How can a small protein grip a surface that mixes exposed backbone, hydrophobic side chains and charges? This site on the chromosome partitioning protein ParB, from Pseudomonadaceae, presents all three, and each calls for different chemistry in an 89-residue minibinder. All structures and binding effects here are computed and would need testing by experiment.

Target sequence: MNTPTVIQTSKITPTSDPVRQPDQSQVDAMATSIKEMGILEPILIRKVGKRYEIVPGGGLVRWLAAKKLGIDIIPIRVLQLDDEAFTLSSLIANTSRESIAPKETVGNLERLIEEFGENAAELVMEQMPSLREAAAADPELQARINALLARCKIDSEHAP

Starting binder: MLSEKEISRKIFKPFERFLYYLDRGEDPEKFQEKFSKNFLKVLFPDDDDIVEISADRYQFYQKLFYLVKNNASSEELESFLEEFEKELQ

Structure prediction before any mutation:
């Protein structure tokens, strides 16, 4: 990220769809990380009218920790998600947080990419660290994860 | 659109004023809000909610906000002031 796009922290609202609220220990741990390294990953948002809301799974903990620390600007990326994609992202985020089987999560991500293509790639990437860990002992699932990454065209999105 | 150097010049006075009042023993919370408000007005013009800045500039501003809002020590603030003065050159 050579030229981060930033917004005022106060201009973002939390996710409008039901998502499990993080507990305070998660926020405190993230705040410690931000003190040491800053906010390295952009918070994923969409515009709804005159407001910006966090996409489910797009960085609510990072935003809460930034608010706690008094950090008034944060890095963001605006995703072009309609209401259907936003609802699917909420389902995916809840599945990951409730420790639902990684096979179901992979299936939901495959559906997201099938319907929205490269526009959903960053949402898929947000799920990858936890998904890779959860699927570590399952070679068939690892192959499906690798195919998802190939469909996201990760190398071309890291190029200019 | 202001250059990064012009932005730095415009926020230097509010930061210097914040340090001045802190040295006088004034309540830092009163001036933290004024500093933030002034800085955000410079960085985000009326028509823009979202701006692009360089990665180095973002990290600098993030550290600045953190130090101001979390009552950093005099040593930390003076060290950061030296970095800030280099940005004005």
């Amino acid at each position: 990220m050579n030229t981060p796009t930033v917004i005022q922290t106060s201009k973002i609202t939390p996710t409008s769809d039901p998502v499990r609220q993080p507990d305070q220990s998660q926020v405190d741990a993230m705040a410690t990380s931000i003190k040491e390294m800053g906010i390295l990953e952009p918070i994923l948002i969409r515009k709804v009218g005159k407001r910006y809301e966090i996409v489910p799974g797009g960085g609510l903990v990072r935003w809460l920790a930034a608010k706690k620390l008094g950090i008034d600007i944060i890095p963001i990326r605006v995703l072009q998600l309609d209401d259907e994609a936003f609802t699917l992202s909420s389902l995916i985020a809840n599945t990951s947080r409730e420790s639902i089987a990684p096979k179901e999560t992979v299936g939901n991500l495959e559906r997201l990419i099938e319907e929205f293509g490269e526009n959903a790639a960053e949402l898929v990437m947000e799920q990858m660290p936890s998904l890779r860990e959860a699927a570590a002992a399952d070679p068939e699932l690892q192959a499906r994860i690798n195919a998802l990454l190939a469909r996201c065209k990760i190398d071309s999105e890291h190029a200019p | 659109m202001l250059s990064e150097k012009e932005i730095s010049r415009k926020i230097f006075k509010p930061f210097e004023r914040f340090l001045y009042y802190l040295d006088r023993g004034e309540d830092p919370e009163k001036f933290q809000e004024k500093f933030s408000k002034n800085f955000l007005k410079v960085l985000f013009p009326d028509d823009d909610d979202i701006v692009e800045i360089s990665a180095d500039r973002y990290q600098f501003y993030q550290k600045l906000f953190y130090l101001v809002k979390n009552n950093a020590s005099s040593e930390e603030l003076e060290s950061f002031l030296e970095e800030f003065e280099k940005e004005l050159q």

At the outset, a binder loop pairs with the target's backbone at Pro4 and Val6, while the binder's second and third helices gather around target Asp72 and Ile73. Each variant is made from, and compared with, the best design so far, called the current lead.

Problem: What does Lys69Gly do in the binder's third helix?

Solution: The variant ranks worse. Lys69 packs against target Gly70 and forms a salt bridge with target Asp72, whereas glycine keeps no steady contact. Binder Tyr61 gains a hydrogen bond to the Asp72 backbone, but this apparently cannot replace the charge pair.

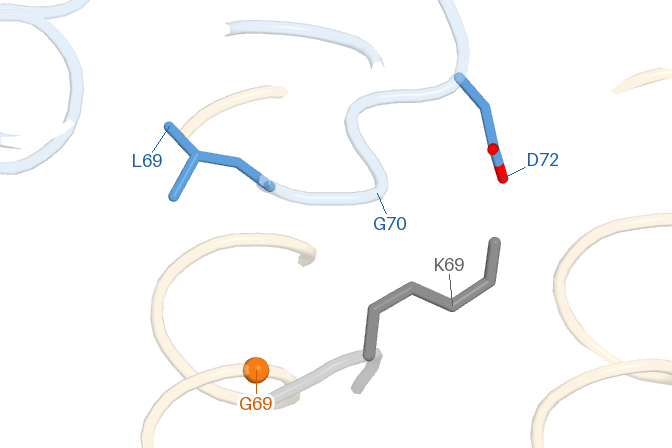
Lys69Gly beside target Leu69, Gly70 and Asp72, with the old side chain gray, the new one orange and the target blue. The close-ups each come from a single predicted structure, whose polar contacts are dashed; the text goes by what most predictions agree on, which may be fewer bonds.

Problem: How does Ser36Asp fare in the second helix?

Solution: It brings a predicted loss. Serine hydrogen-bonds to target Asp72, but aspartate puts a negative charge beside that acid, probably exchanging attraction for repulsion. The starting design remains the current lead.

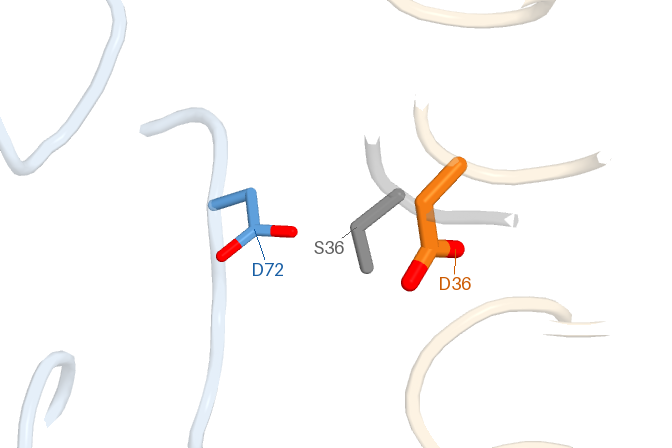
Ser36Asp with target Asp72.

Problem: What follows from Leu40Tyr/Ile50Val/Gln62Ile?

Solution: The combination ranks worse. In the current lead, Leu40 rests on target Gln8 and Asp72, Ile50 on target Thr5, Ile7, Tyr52 and Ile76, and Gln62 on target Gly38 and Ile71. The variant cannot be placed reliably, so no single substitution can be blamed.

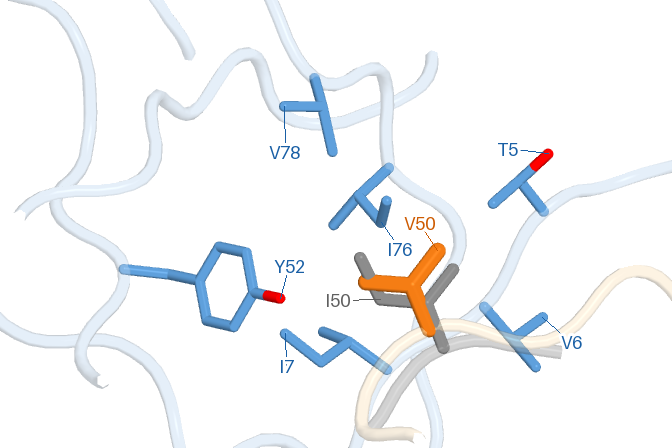
Ile50Val among target Thr5, Val6, Ile7, Tyr52, Ile76 and Val78.

Problem: What is the effect of Ile53Leu/Tyr58Gly/Asn70Met?

Solution: The set is computed to be highly unfavorable. Ile53 pairs with the backbone of target Pro4, Tyr58 covers target Pro4, Val6 and Ile73 through Pro75, and Asn70 hydrogen-bonds to the backbone of target Leu69. No dependable binding geometry emerges. Losing the broad ring is a plausible cause, though it is not isolated here.

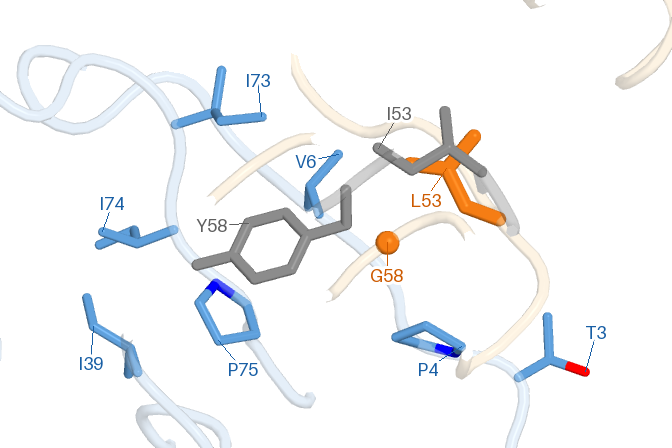
Ile53Leu and Tyr58Gly with target Pro4, Val6, Ile73, Pro75 and neighbors.

Problem: How does the third helix respond to Phe65Ile?

Solution: This substitution is predicted to improve binding and gives the new current lead. Isoleucine keeps phenylalanine's contacts with target Asp72 and Ile73 and adds Ile71. Binder Tyr58 and Lys69 gain hydrogen bonds to the backbone of target Ile39 and Gly70, respectively, although binder Ala55 loses its bond to target Asn2. The smaller hydrophobic side chain may let the helix settle better.

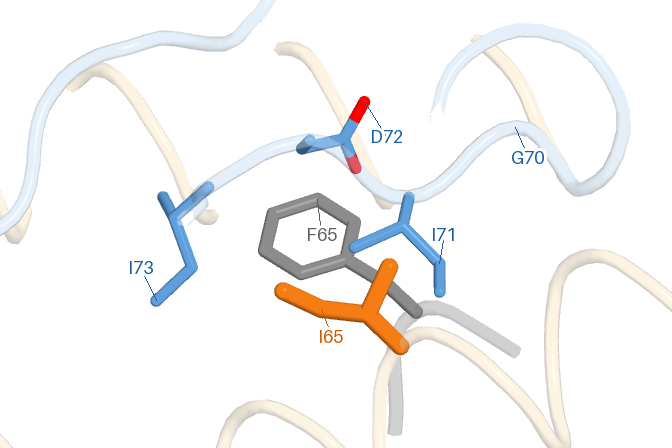
Phe65Ile with target Gly70, Ile71, Asp72 and Ile73.

Problem: What happens with Leu43Met/Phe44Asp?

Solution: A predicted loss results. Leu43 packs against target Ile73, and Phe44 spans target Val6, Ile7, Gln8 and Ile73. Neither replacement holds a steady contact. A small acid seems ill suited to this largely hydrophobic patch, but methionine may share responsibility.

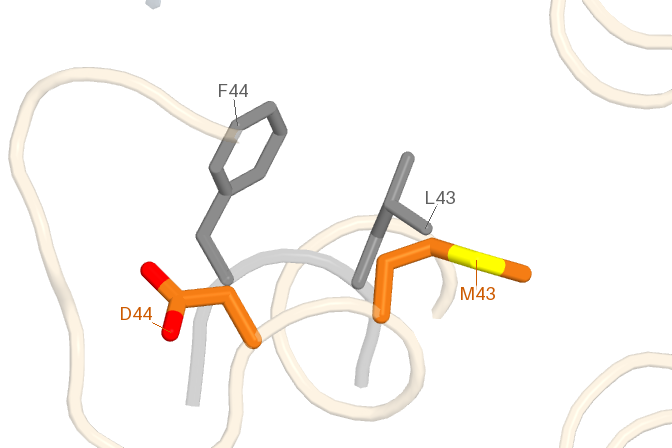
Phe44Asp and Leu43Met, with the old binder laid onto the new pose and no target residue near enough to draw.

Problem: How does Phe39Met/Asp49Glu compare?

Solution: The pair is predicted to impair binding. In the current lead, Phe39 touches target Ile73, while Asp49 packs against target Tyr52 and forms a salt bridge with target Lys11. Methionine loses that contact, and glutamate only grazes the surface. Keeping the charge does not preserve the bridge, perhaps because length also matters.

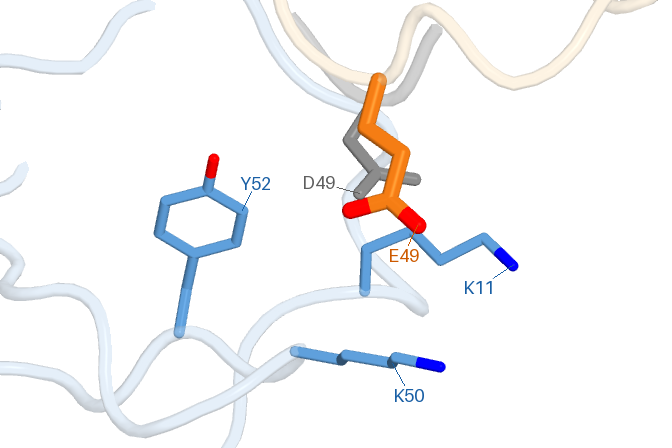
Asp49Glu with target Lys11, Lys50 and Tyr52.

Problem: What does Ile65Lys do near target Asp72?

Solution: It ranks far worse, and its placement on the target becomes uncertain. Although the nearby acid could attract lysine, Ile65 also lies against target Ile71 and Ile73. A charge between those hydrophobic groups is probably costly.

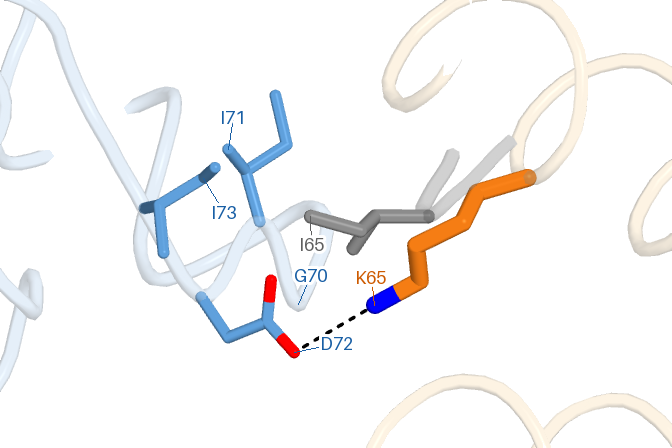
Ile65Lys with target Gly70, Ile71, Asp72 and Ile73.

Problem: What comes of Leu40Met in the second helix?

Solution: It is computed to be unfavorable. Methionine retains leucine's contacts with target Gln8 and Asp72 and reaches Ile73. However, binder Tyr58 loses target Pro4 and its bond to target Ile39, and binder Ile65 loses target Ile71. The local gain may come at the expense of the overall fit.

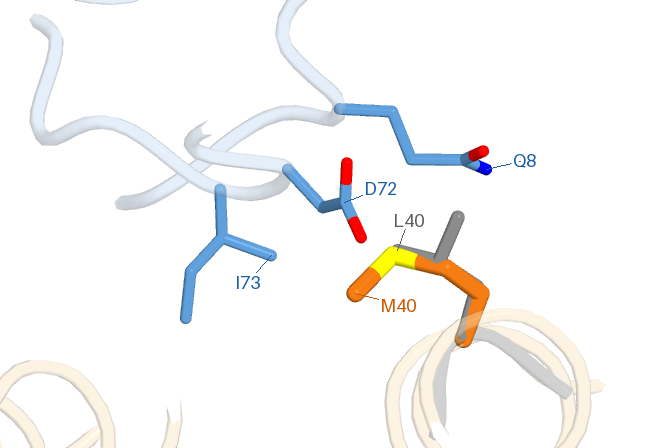
Leu40Met with target Gln8, Asp72 and Ile73.

Problem: How does Leu40Ile/Phe44Tyr/Lys69Glu perform?

Solution: The predicted loss is large, with no trustworthy pose. The substitutions reshape the packing against target Gln8, add a hydroxyl to the ring covering target Val6 and Ile73, and reverse the charge facing target Asp72. Repulsion is a likely contributor, but the effects cannot be separated.

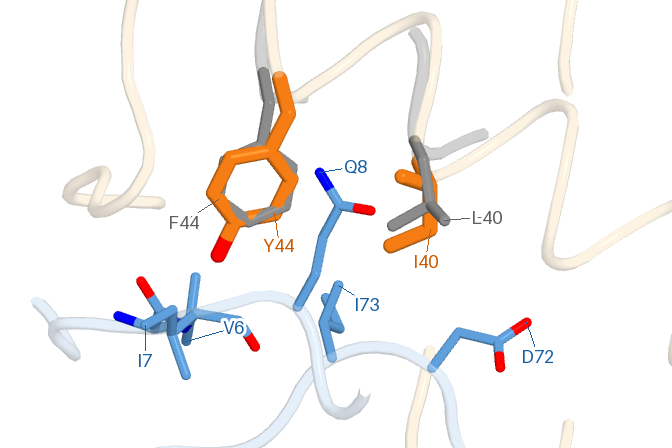
Phe44Tyr and Leu40Ile with target Val6, Ile7, Gln8, Asp72 and Ile73.

Problem: What does Tyr58Arg change?

Solution: It is predicted to be severely damaging. Arginine still touches target Val6 and Pro75 but gives up Pro4, Ile73 and the bond to Ile39. Binder Ser36 also loses its bond to target Asp72. This nonpolar surface seems to suit a flat ring better than a flexible, charged chain.

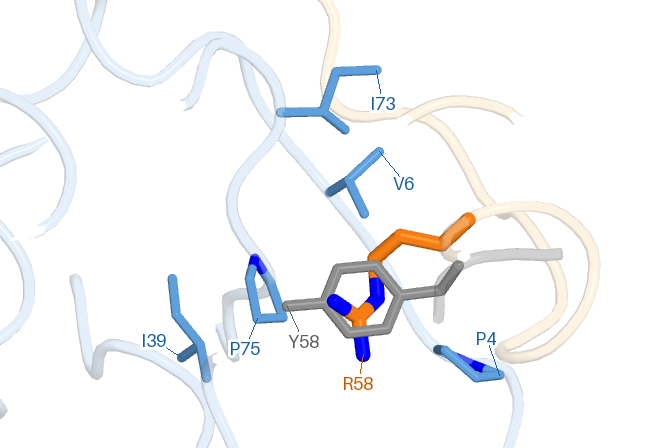
Tyr58Arg with target Pro4, Val6, Ile39, Ile73 and Pro75.

Problem: Where does Ile50Leu/Gln62Lys/Tyr66Ile rank?

Solution: It ranks far worse. In the current lead, Ile50 sits among target Thr5, Ile7, Tyr52 and Ile76, Gln62 brushes target Gly38 and Ile39, and Tyr66 lies on target Lys35 and Leu69. The variant's orientation is too uncertain for contacts to explain the result.

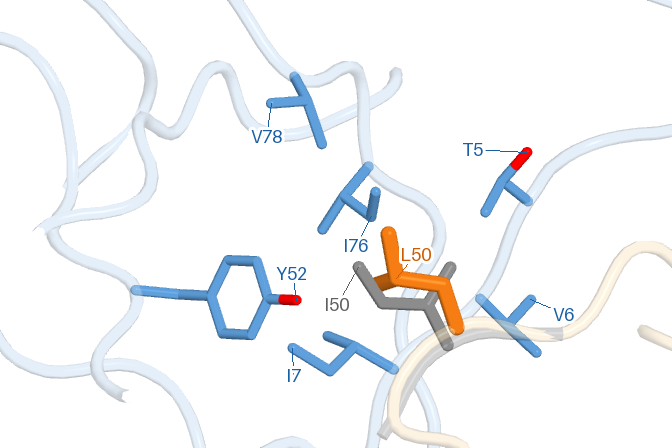
Ile50Leu among target Thr5, Val6, Ile7, Tyr52, Ile76 and Val78.

Problem: What about Ile50Gln/Val51Ile/Tyr66Ile?

Solution: This set brings a predicted gain and becomes the current lead. Gln50 gives up target Ile7 but keeps Thr5 and Ile76 and hydrogen-bonds to Tyr52. Ile51 preserves the backbone bond to target Val6 and adds packing against it. Ile66 keeps target Lys35 and trades Leu69 for Ile34 and Ile71. Credit belongs to the set, and since Tyr66Ile also appears in the preceding variant, its companions evidently matter.

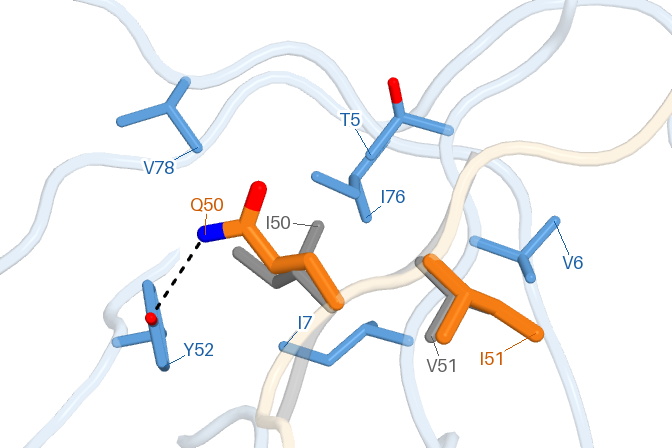
Ile50Gln and Val51Ile with target Thr5, Val6, Ile7, Tyr52, Ile76 and Val78.

Problem: What does Gln62His/Asn70Gln do in the third helix?

Solution: The pair is predicted to be advantageous and is carried forward. Gln62 in the current lead hydrogen-bonds to the backbone of target Ile39, whereas histidine bonds to the backbone of Ile34 and Gly38 and packs against both. Gln70 stays on target Lys35 but lacks asparagine's bond to target Leu69. Binder Gln59 gains a bond to the backbone of target Met37, while binder Ile65 loses its packing. Better pairing with exposed backbone may explain the gain, though neither substitution is tested alone.

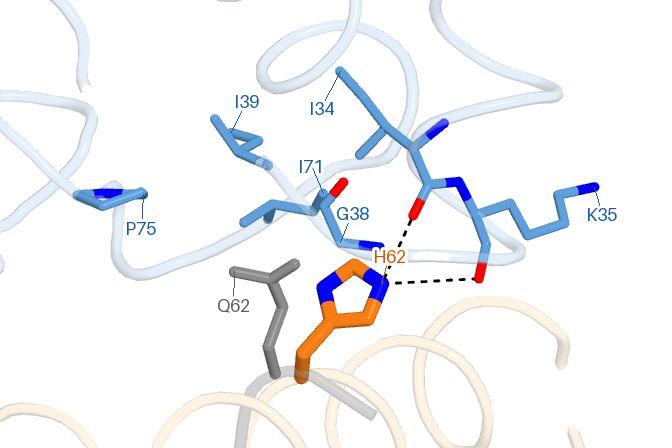
Gln62His with target Ile34, Lys35, Gly38, Ile39, Ile71 and Pro75.

Problem: How does Leu40Tyr fare by itself?

Solution: It ranks far worse. Tyrosine keeps leucine's packing on target Gln8 and Asp72 and adds hydrogen bonds to the side chain and backbone of Asp72. These contacts do not explain the loss, although leucine may simply fit this space better.

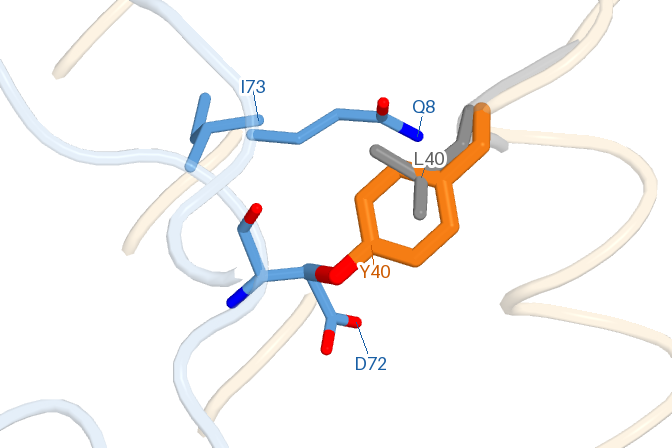
Leu40Tyr with target Gln8, Asp72 and Ile73.

The best design overall carries Ile50Gln/Val51Ile/Gln62His/Phe65Ile/Tyr66Ile/Asn70Gln. It ranks far better than the start, and its interface is predicted with confidence.

Final binder: MLSEKEISRKIFKPFERFLYYLDRGEDPEKFQEKFSKNFLKVLFPDDDDQIEISADRYQFYHKLIILVKQNASSEELESFLEEFEKELQ

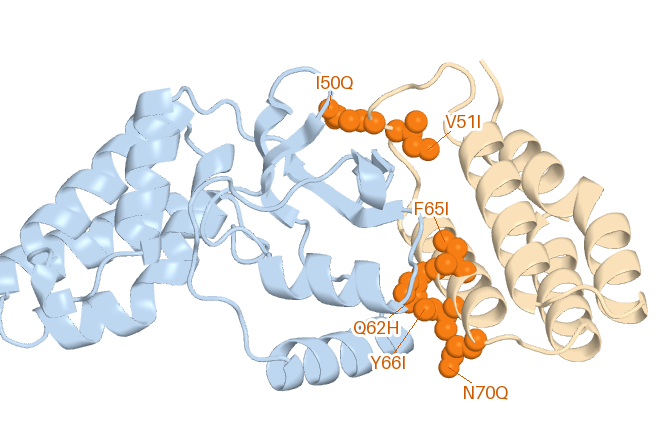
The final complex, with the target pale blue, the binder pale orange and side chains that differ from the start as orange spheres.

The predictions favor hydrophobic cover for target Pro4, Val6, Ile73 and Pro75, supplied by binder Phe39, Leu43, Phe44 and Tyr58. Target Asp72 is best met by a small hydrogen-bond donor at binder position 36 and a positive charge at 69, with leucine alongside at 40. In the binder loop, Ile51 and Ile53 pair with the target's backbone, Asp47 and Asp49 meet target Lys11 and Lys47, and Gln50 bonds to target Tyr52.

In the third helix, the favored combination includes histidine at 62 for exposed target backbone and isoleucine at 66 for packing. Position 65 prefers isoleucine to phenylalanine or lysine, although it has no steady contact in the final model. The predictions argue against acids facing target Asp72, charges on the hydrophobic patch, and the assumption that extra contacts always make a better design.